# Editing a nanobody against a DUF6894 protein

The target is a DUF6894 domain-containing protein from Phreatobacter, or possibly one domain of it. Its site combines an acidic helix face with neighbouring strands and a loop. Nothing here is measured: every structure and every effect on binding is a computed prediction.

Target sequence: MASYLFDLDEDGSSLPAEQSLDFPTSQAACSEAVRALSEMMAETLLSNGHSRYLCITVRNGVGAAIFRASLKYDAQTLCSGTRPEPE

Starting nanobody: QVQLQESGGGLVQAGGSLRLSCAGSGRTSFIKVMAWFRQAPGKEREFVSSIELVTGETVYRDSVKGRFTIARDNAANAVYLQMNSLKPEDTAVYYCAAETYFTEPYYWGQGTQVTVSS

Backbone model:
């Protein structure tokens, strides 16, 4: 078991880790970060958000960043409607 | 670590109202759900209400439905519990709790006393 820190960047707001979590391997910590990131992003879709950026950085027990994952969601309505003709 | 601070408890007459607030230090952590639990003397801690912070989905214990309202205060980054039509049986220590997106135990506040006199 080793301690890992999980920093969040949410739509440009840096949210450094305030707590560590213990995992048996760095691979397990990184997998948990990906799972959490996916769940957080999925909730944006349920709330009908049009854009969201999430990034999780995993740091080891000495504070070194060992993994970073990000998701970006952008939804745009593409209109093909007719513009009024200018004179 | 998430630290939670409750406020707003006190003594109130039956039929009265109170508003509890919960502020989290490290709201920058991965909090998914904020919840209220309560514990009366000699009883087990019981769920009262919860809100999922992104979706706004709320859950209530049946005995408080229609009387209590949980909401997020987006301007203050706080969660509150509006308690109306209070009854003596609502007397308890009320605890704020937080669930994160990680697989880990809930984080708990220290509790605030609510006393409803008849």
């Amino acid at each position: 078991m080793a301690s890992y820190l999980f920093d969040l960047d949410e739509d440009g707001s840096s949210l450094p880790a305030e707590q560590s979590l213990d995992f048996p391997t760095s691979q397990a910590a990184c997998s948990e970060a990906v799972r959490a990131l996916s769940e957080m992003m999925a909730e944006t879709l349920l709330s009908n958000g049009h854009s969201r950026y999430l990034c999780i950085t995993v740091r080891n027990g000495v504070g070194a960043a060992i993994f970073r994952a990000s998701l970006k969601y952008d939804a745009q309505t593409l209109c093909s409607g007719t513009r009024p003709e200018p004179e | 670590q998430v630290q939670l601070q409750e406020s707003g408890g006190g003594l109130v007459q039956a039929g009265g109202s109170l508003r509890l607030s919960c502020a989290g230090s490290g709201r920058t952590s991965f909090i998914k759900v904020m919840a209220w639990f309560r514990q009366a003397p000699g009883k087990e801690r019981e769920f009262v209400s919860s809100i999922e912070l992104v979706t706004g989905e709320t859950v209530y214990r049946d005995s408080v439905k229609g009387r209590f309202t949980i909401a997020r205060d987006n301007a203050a980054n706080a969660v509150y519990l509006q308690m109306n039509s209070l009854k003596p049986e609502d007397t308890a220590v009320y605890y704020c709790a937080a669930e994160t997106y990680f697989t880990e135990p809930y984080y708990w506040g220290q509790g605030t006393q609510v006393t409803v006199s008849s």

Numbering is sequential along each chain, without an antibody numbering scheme. Edits always refer to the binder, whose starting sequence is the first working design.

## Trial 1: Y101F

Y101F is predicted to weaken binding. Tyr101 in CDR3 lies along the target's helix at Ala36, Glu39, Met40 and Glu43, hydrogen-bonding to Glu43 and, through the backbone, to Arg35. Phenylalanine lacks the hydroxyl, which may matter on this acidic face, but the variant has no reliable pose to inspect.

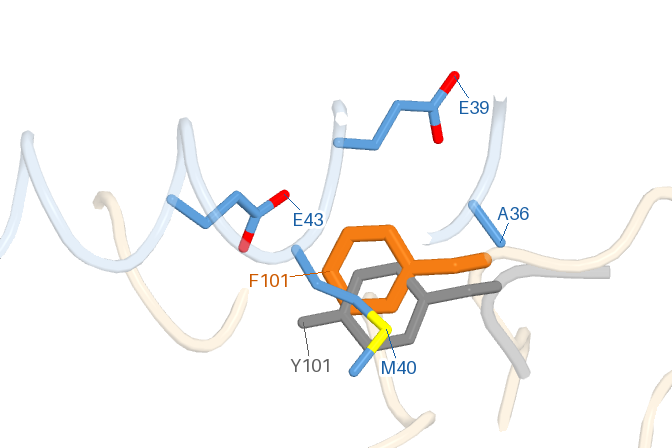
Y101F near target Ala36, Glu39, Met40 and Glu43, with the old side chain gray, the new one orange and target residues blue. Here and below, any dashes link polar atoms that lie close in one sampled model; the discussion ignores those that don't recur across predictions.

## Trial 2: F102R/E104D/Y107S

The F102R/E104D/Y107S variant is expected to be less able to bind. In CDR3, Phe102 rests against target Phe6, Leu21, Glu32 and Ala36, Glu104 grazes Gln19 and Leu21, and Tyr107 hydrogen-bonds to Gln19. Arginine seems ill suited to Phe102's largely nonpolar surroundings, but with three edits and no dependable pose, the cause stays open.

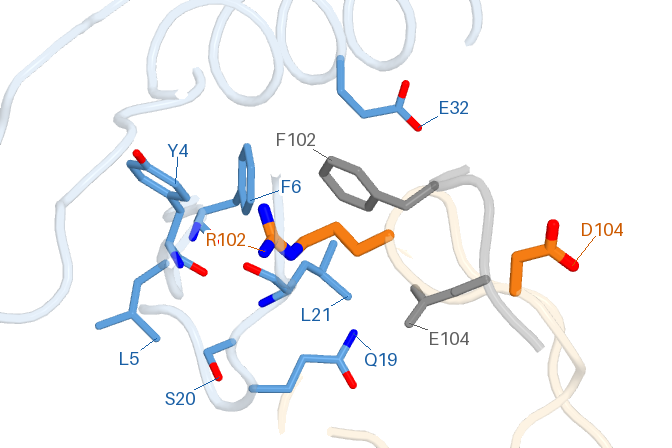
F102R and E104D, overlaid on the earlier pose, near target Phe6, Gln19, Leu21 and Glu32.

## Trial 3: F102Y

The predicted effect of F102Y is a reduction in binding. The variant cannot be placed with confidence. Its added hydroxyl may lack room or a partner near target Phe6 and Leu21.

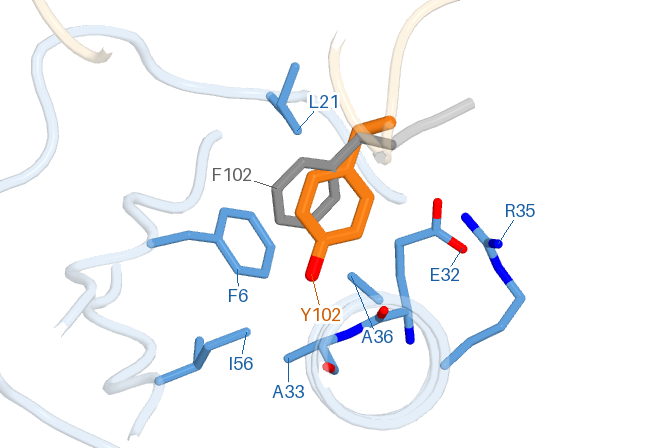
F102Y, overlaid on the earlier pose, near target Phe6, Leu21, Glu32 and Ala36.

## Trial 4: S29V/T103R/P105D

S29V/T103R/P105D seems to help predicted binding greatly. In CDR1, Ser29 has no stable contact, whereas valine reaches target Glu10 and Met40. In CDR3, Thr103's hydrogen bonds to Glu32 give way to Arg103's salt bridge with Glu18 and contact with Gln19. Neither residue at 105 holds a steady contact.

The pose shifts: binder Phe102 trades Glu32 for Ile56, Val54 leaves Glu43, Glu104 gains a backbone hydrogen bond to Gln19, and Tyr107 bonds to Glu18. Nonpolar burial and charge pairing could both contribute, though this trial cannot separate them. The triple variant becomes the working design.

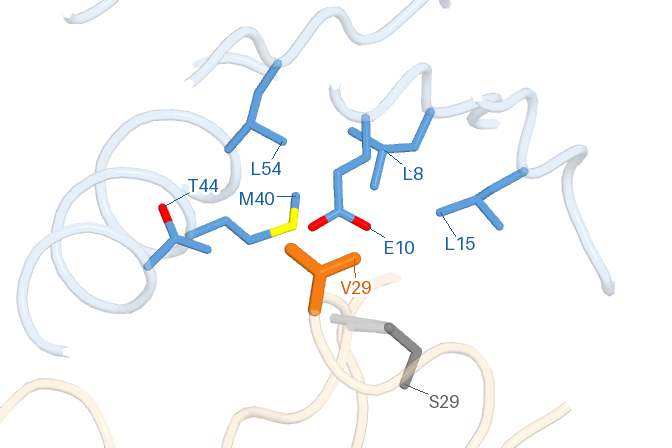
S29V, with the old binder overlaid on the new pose, near target Leu8, Glu10, Met40 and Leu54.

## Trial 5: V54L

V54L strengthens binding in the prediction. Val54 in CDR2 now touches only target Glu39, while leucine also reaches Ala42 and Glu43, and its neighbour Leu53 gains contact with Glu43. The longer side chain probably covers more of the helix, since even glutamates offer nonpolar carbons to lean against. V54L is kept.

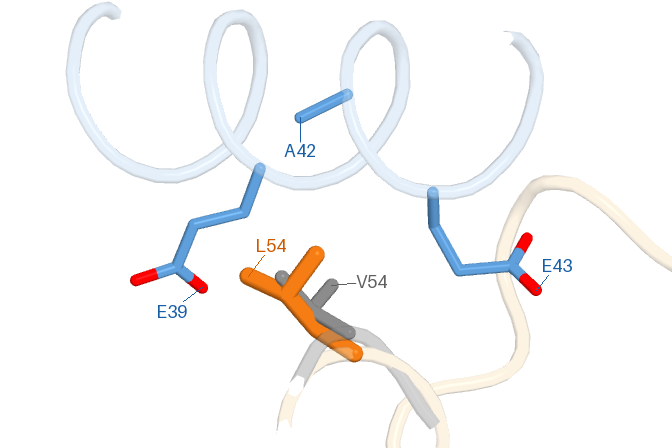
V54L beside target Glu39, Ala42 and Glu43.

## Trial 6: R27N

The R27N variant is expected to be far less able to bind. Arg27 in CDR1 lies against target Leu15. Asparagine instead touches Gln19 and hydrogen-bonds to its backbone, in a different pose. Arginine's reach or charge may help hold the earlier arrangement.

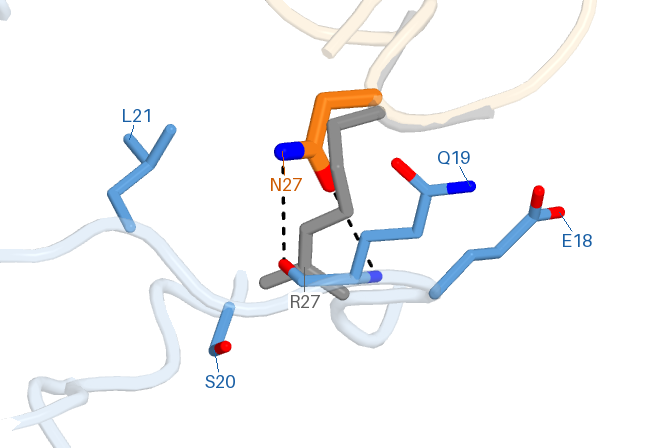
R27N, with the old binder overlaid on the new pose, near target Glu18, Gln19, Ser20 and Leu21.

## Trial 7: D105Y

The computed effect of D105Y is a large reduction in binding, with no trustworthy pose. Asp105 has no steady target contact, so contacts do not explain this. An influence on the shape of CDR3 is one possibility.

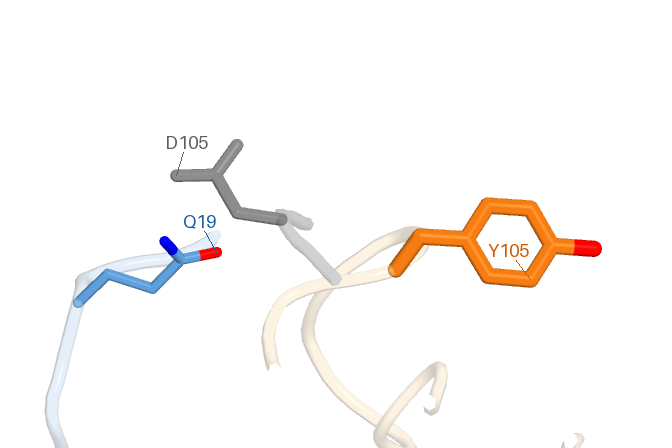
D105Y, overlaid on the earlier pose, near target Gln19.

## Trial 8: V29T/Y101F/E104D

V29T/Y101F/E104D appears to hurt predicted binding badly. Threonine adds polarity where Val29 meets target Glu10, Met40 and Leu54. Phenylalanine removes the hydroxyl of Tyr101, which now bonds to Glu39, and aspartate shortens Glu104, which rests against Leu21. No convincing pose emerges, and the blame cannot be divided.

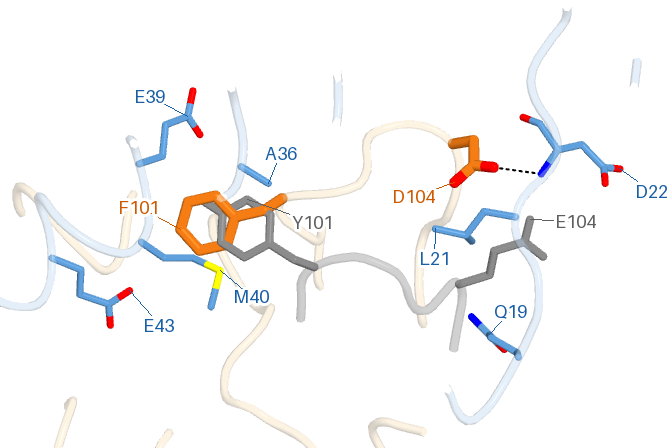
Y101F and E104D near target Gln19, Leu21, Glu39 and Met40.

## Trial 9: L54A

L54A is modelled to weaken binding. Alanine keeps leucine's contact with target Glu39 but loses Ala42 and Glu43, supporting the idea that reach matters here. Binder Glu52 also comes close to Glu39, where like charges may repel.

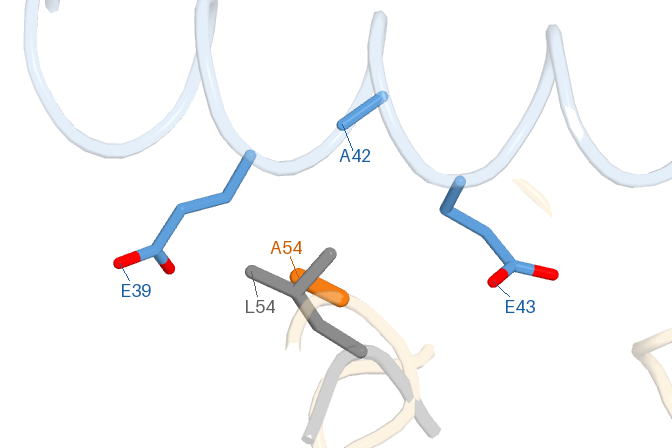
L54A beside target Glu39, Ala42 and Glu43.

## Trial 10: L54K

The L54K variant is predicted to be much less able to bind. Lysine might look suited to an acidic helix, but it loses leucine's contacts and sits near the target's positive Arg52. Binder Leu53 also leaves Glu43, Arg103 leaves Gln19, and Tyr107 loses its bond to Glu18. Length apparently helps only with suitable chemistry.

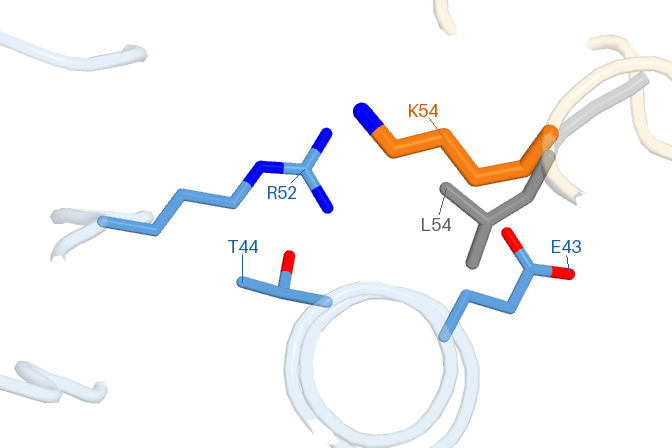
L54K, with the old binder overlaid on the new pose, near target Glu43, Thr44 and Arg52.

## Trial 11: F102W

The expected effect of F102W is a large drop in binding. Phe102 sits among target Phe6, Leu21, Ala33, Ala36 and Ile56. Tryptophan keeps all but Ala33, adds Met40 and hydrogen-bonds to Glu32, while binder Val29 gains Leu8. However, Arg103 loses Glu18 and Gln19, and Glu104 loses its backbone bond to Gln19. The larger ring probably displaces CDR3, so local gains come at its neighbours' expense.

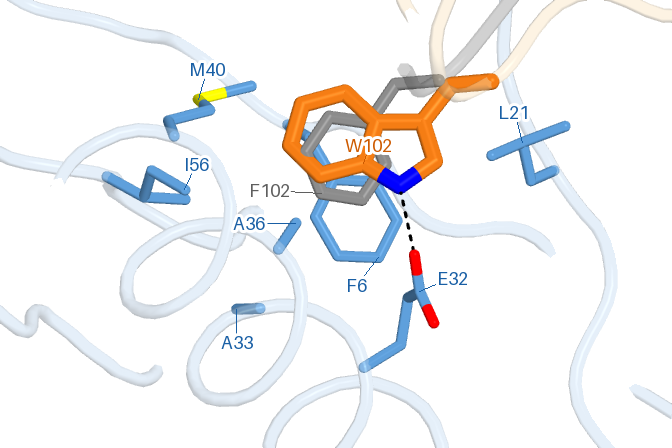
F102W among target Phe6, Leu21, Glu32, Ala36, Met40 and Ile56.

## Trial 12: V29W/R103K/D105S

V29W/R103K/D105S seems to harm predicted binding severely. Trp29 keeps valine's contacts, adds target Leu8 and hydrogen-bonds to Glu10. Lys103 exchanges the Glu18 salt bridge for a backbone bond to Glu32, and Ser105 only brushes Gln19 and Leu21.

The pose shifts, restoring some starting features, including binder Lys32's salt bridge with Glu39 and Glu52's proximity to the like-charged Glu43. Binder Phe30, Leu53 and Leu54 each lose a helix contact. No single edit can be held responsible.

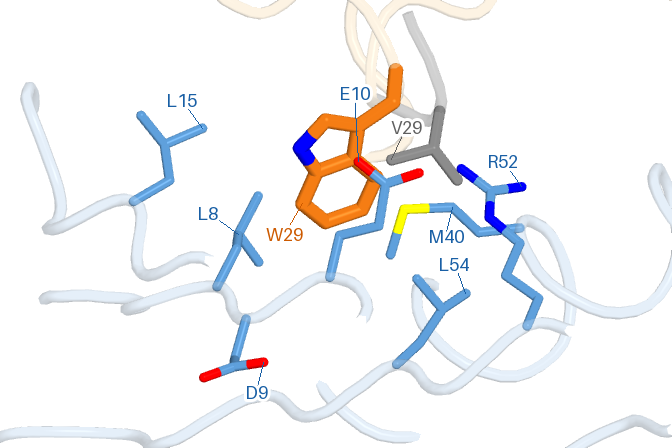
V29W near target Leu8, Glu10, Met40 and Leu54.

## Trial 13: R103S

R103S weakens binding in the model. Serine hydrogen-bonds to target Gln19 but cannot replace arginine's salt bridge with Glu18. This single edit suggests that Arg103 accounts for part of the gain in trial 4.

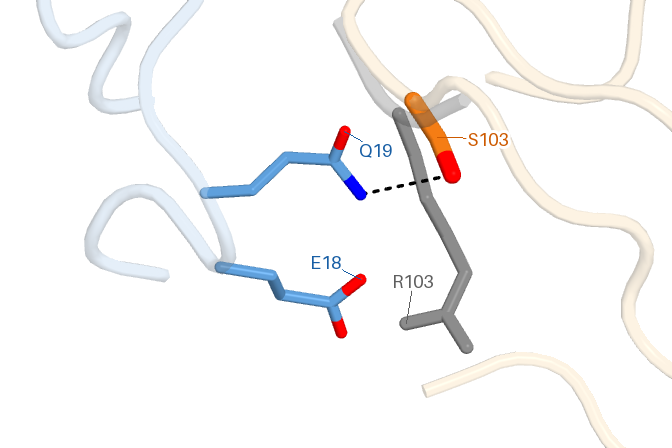
R103S beside target Glu18 and Gln19.

## Trial 14: Y101F

Made alone in the current working design, Y101F is again expected to leave the binder less able to bind. This time there is a pose to read: the ring still meets target Ala36, Glu39 and Met40, but the hydrogen bond to Glu39 disappears. That points to the hydroxyl as useful.

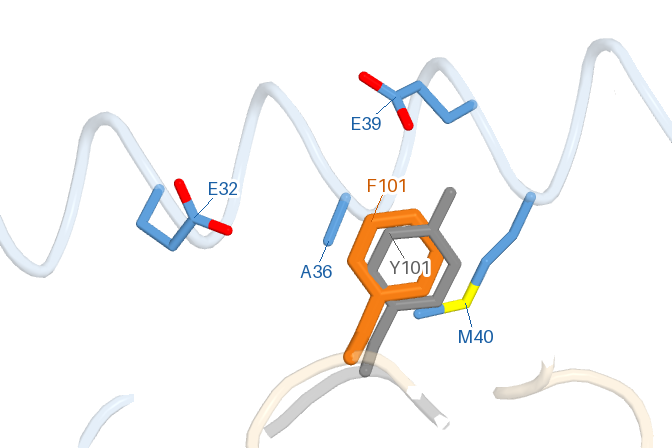
Y101F near target Glu32, Ala36, Glu39 and Met40.

## Trial 15: F30L

The predicted effect of F30L is an improvement in binding. Phe30 in CDR1 touches target Leu8 and Met40, and leucine keeps only Leu8. Meanwhile, binder Arg27 gains a hydrogen bond to Ser13, so the smaller side chain may let CDR1 settle better against the strand. F30L joins the working design.

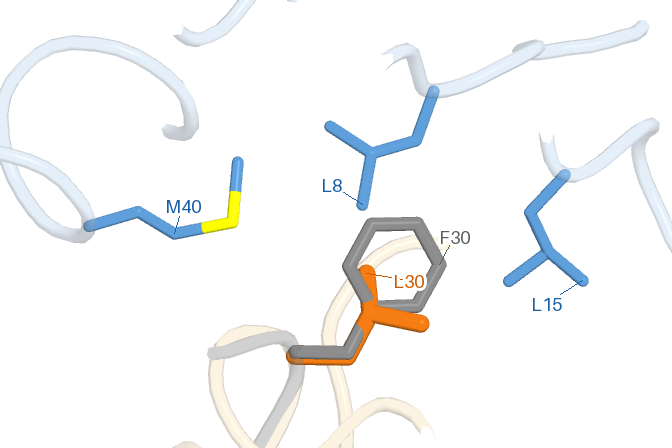
F30L near target Leu8, Leu15 and Met40.

## Trial 16: K32L/L54I/F102Y

K32L/L54I/F102Y appears very damaging to predicted binding. Leucine removes the charge of CDR1's Lys32, which sits near the like-charged target Arg35. Isoleucine reshapes position 54 against the helix, and tyrosine adds a hydroxyl in Phe102's pocket. No reliable pose results. Trial 3 makes F102Y a suspect, but the edits are not separated.

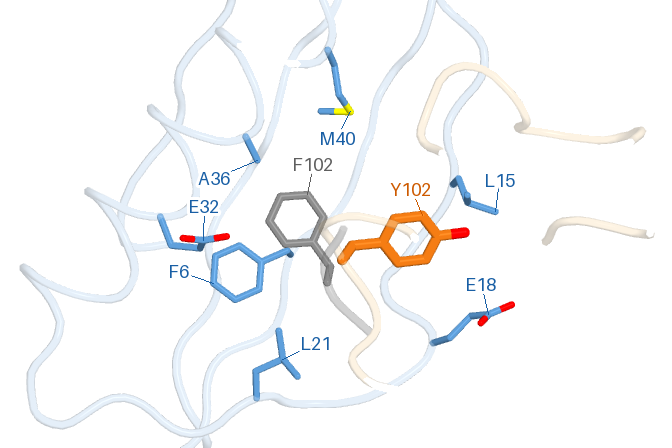
F102Y, overlaid on the earlier pose, near target Phe6, Leu21, Glu32 and Ala36.

## What the target wants

The best design carries S29V/F30L/V54L/T103R/P105D. It is predicted to bind far better than the start, with a confidently modelled interface.

Final sequence: QVQLQESGGGLVQAGGSLRLSCAGSGRTVLIKVMAWFRQAPGKEREFVSSIELLTGETVYRDSVKGRFTIARDNAANAVYLQMNSLKPEDTAVYYCAAETYFREDYYWGQGTQVTVSS

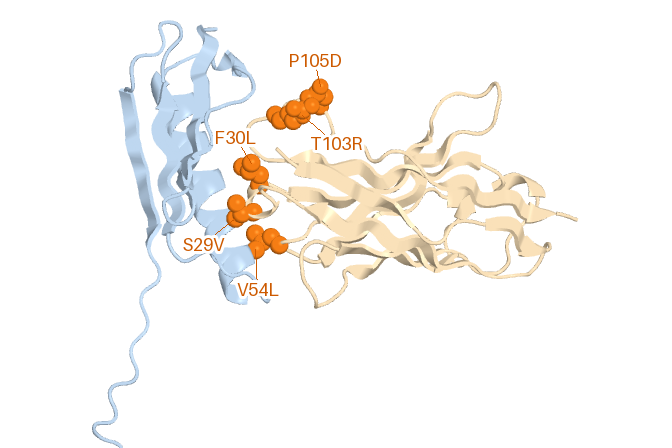
The final complex, with the target pale blue, the binder pale orange and side chains that differ from the start as orange spheres.

In CDR3, the predictions favor phenylalanine at 102 for the nonpolar pocket around target Phe6, Leu21 and Ile56. Beside it, they favor Tyr101, whose hydroxyl serves Glu39, and Arg103, which pairs with Glu18. Binder Glu104 and Tyr107 add hydrogen bonds to the same target loop, though neither is tested alone.

In CDR1, the predictions favor the long, positive Arg27, which ends up paired with target Glu10 and bonded to Ser13, and a modest nonpolar Leu30 against Leu8. Val29 meets target Glu10 and Leu54, but its own contribution is never isolated. In CDR2, they favor leucine at 54 to span the helix at Glu39, Ala42 and Glu43.

The predictions argue against a larger or more polar ring at 102, losing the hydroxyl at 101, short polar replacements for Arg27 or Arg103, alanine or lysine at 54, and tyrosine at 105. Overall, they favor side chains that fit their own patch while leaving neighbouring contacts intact.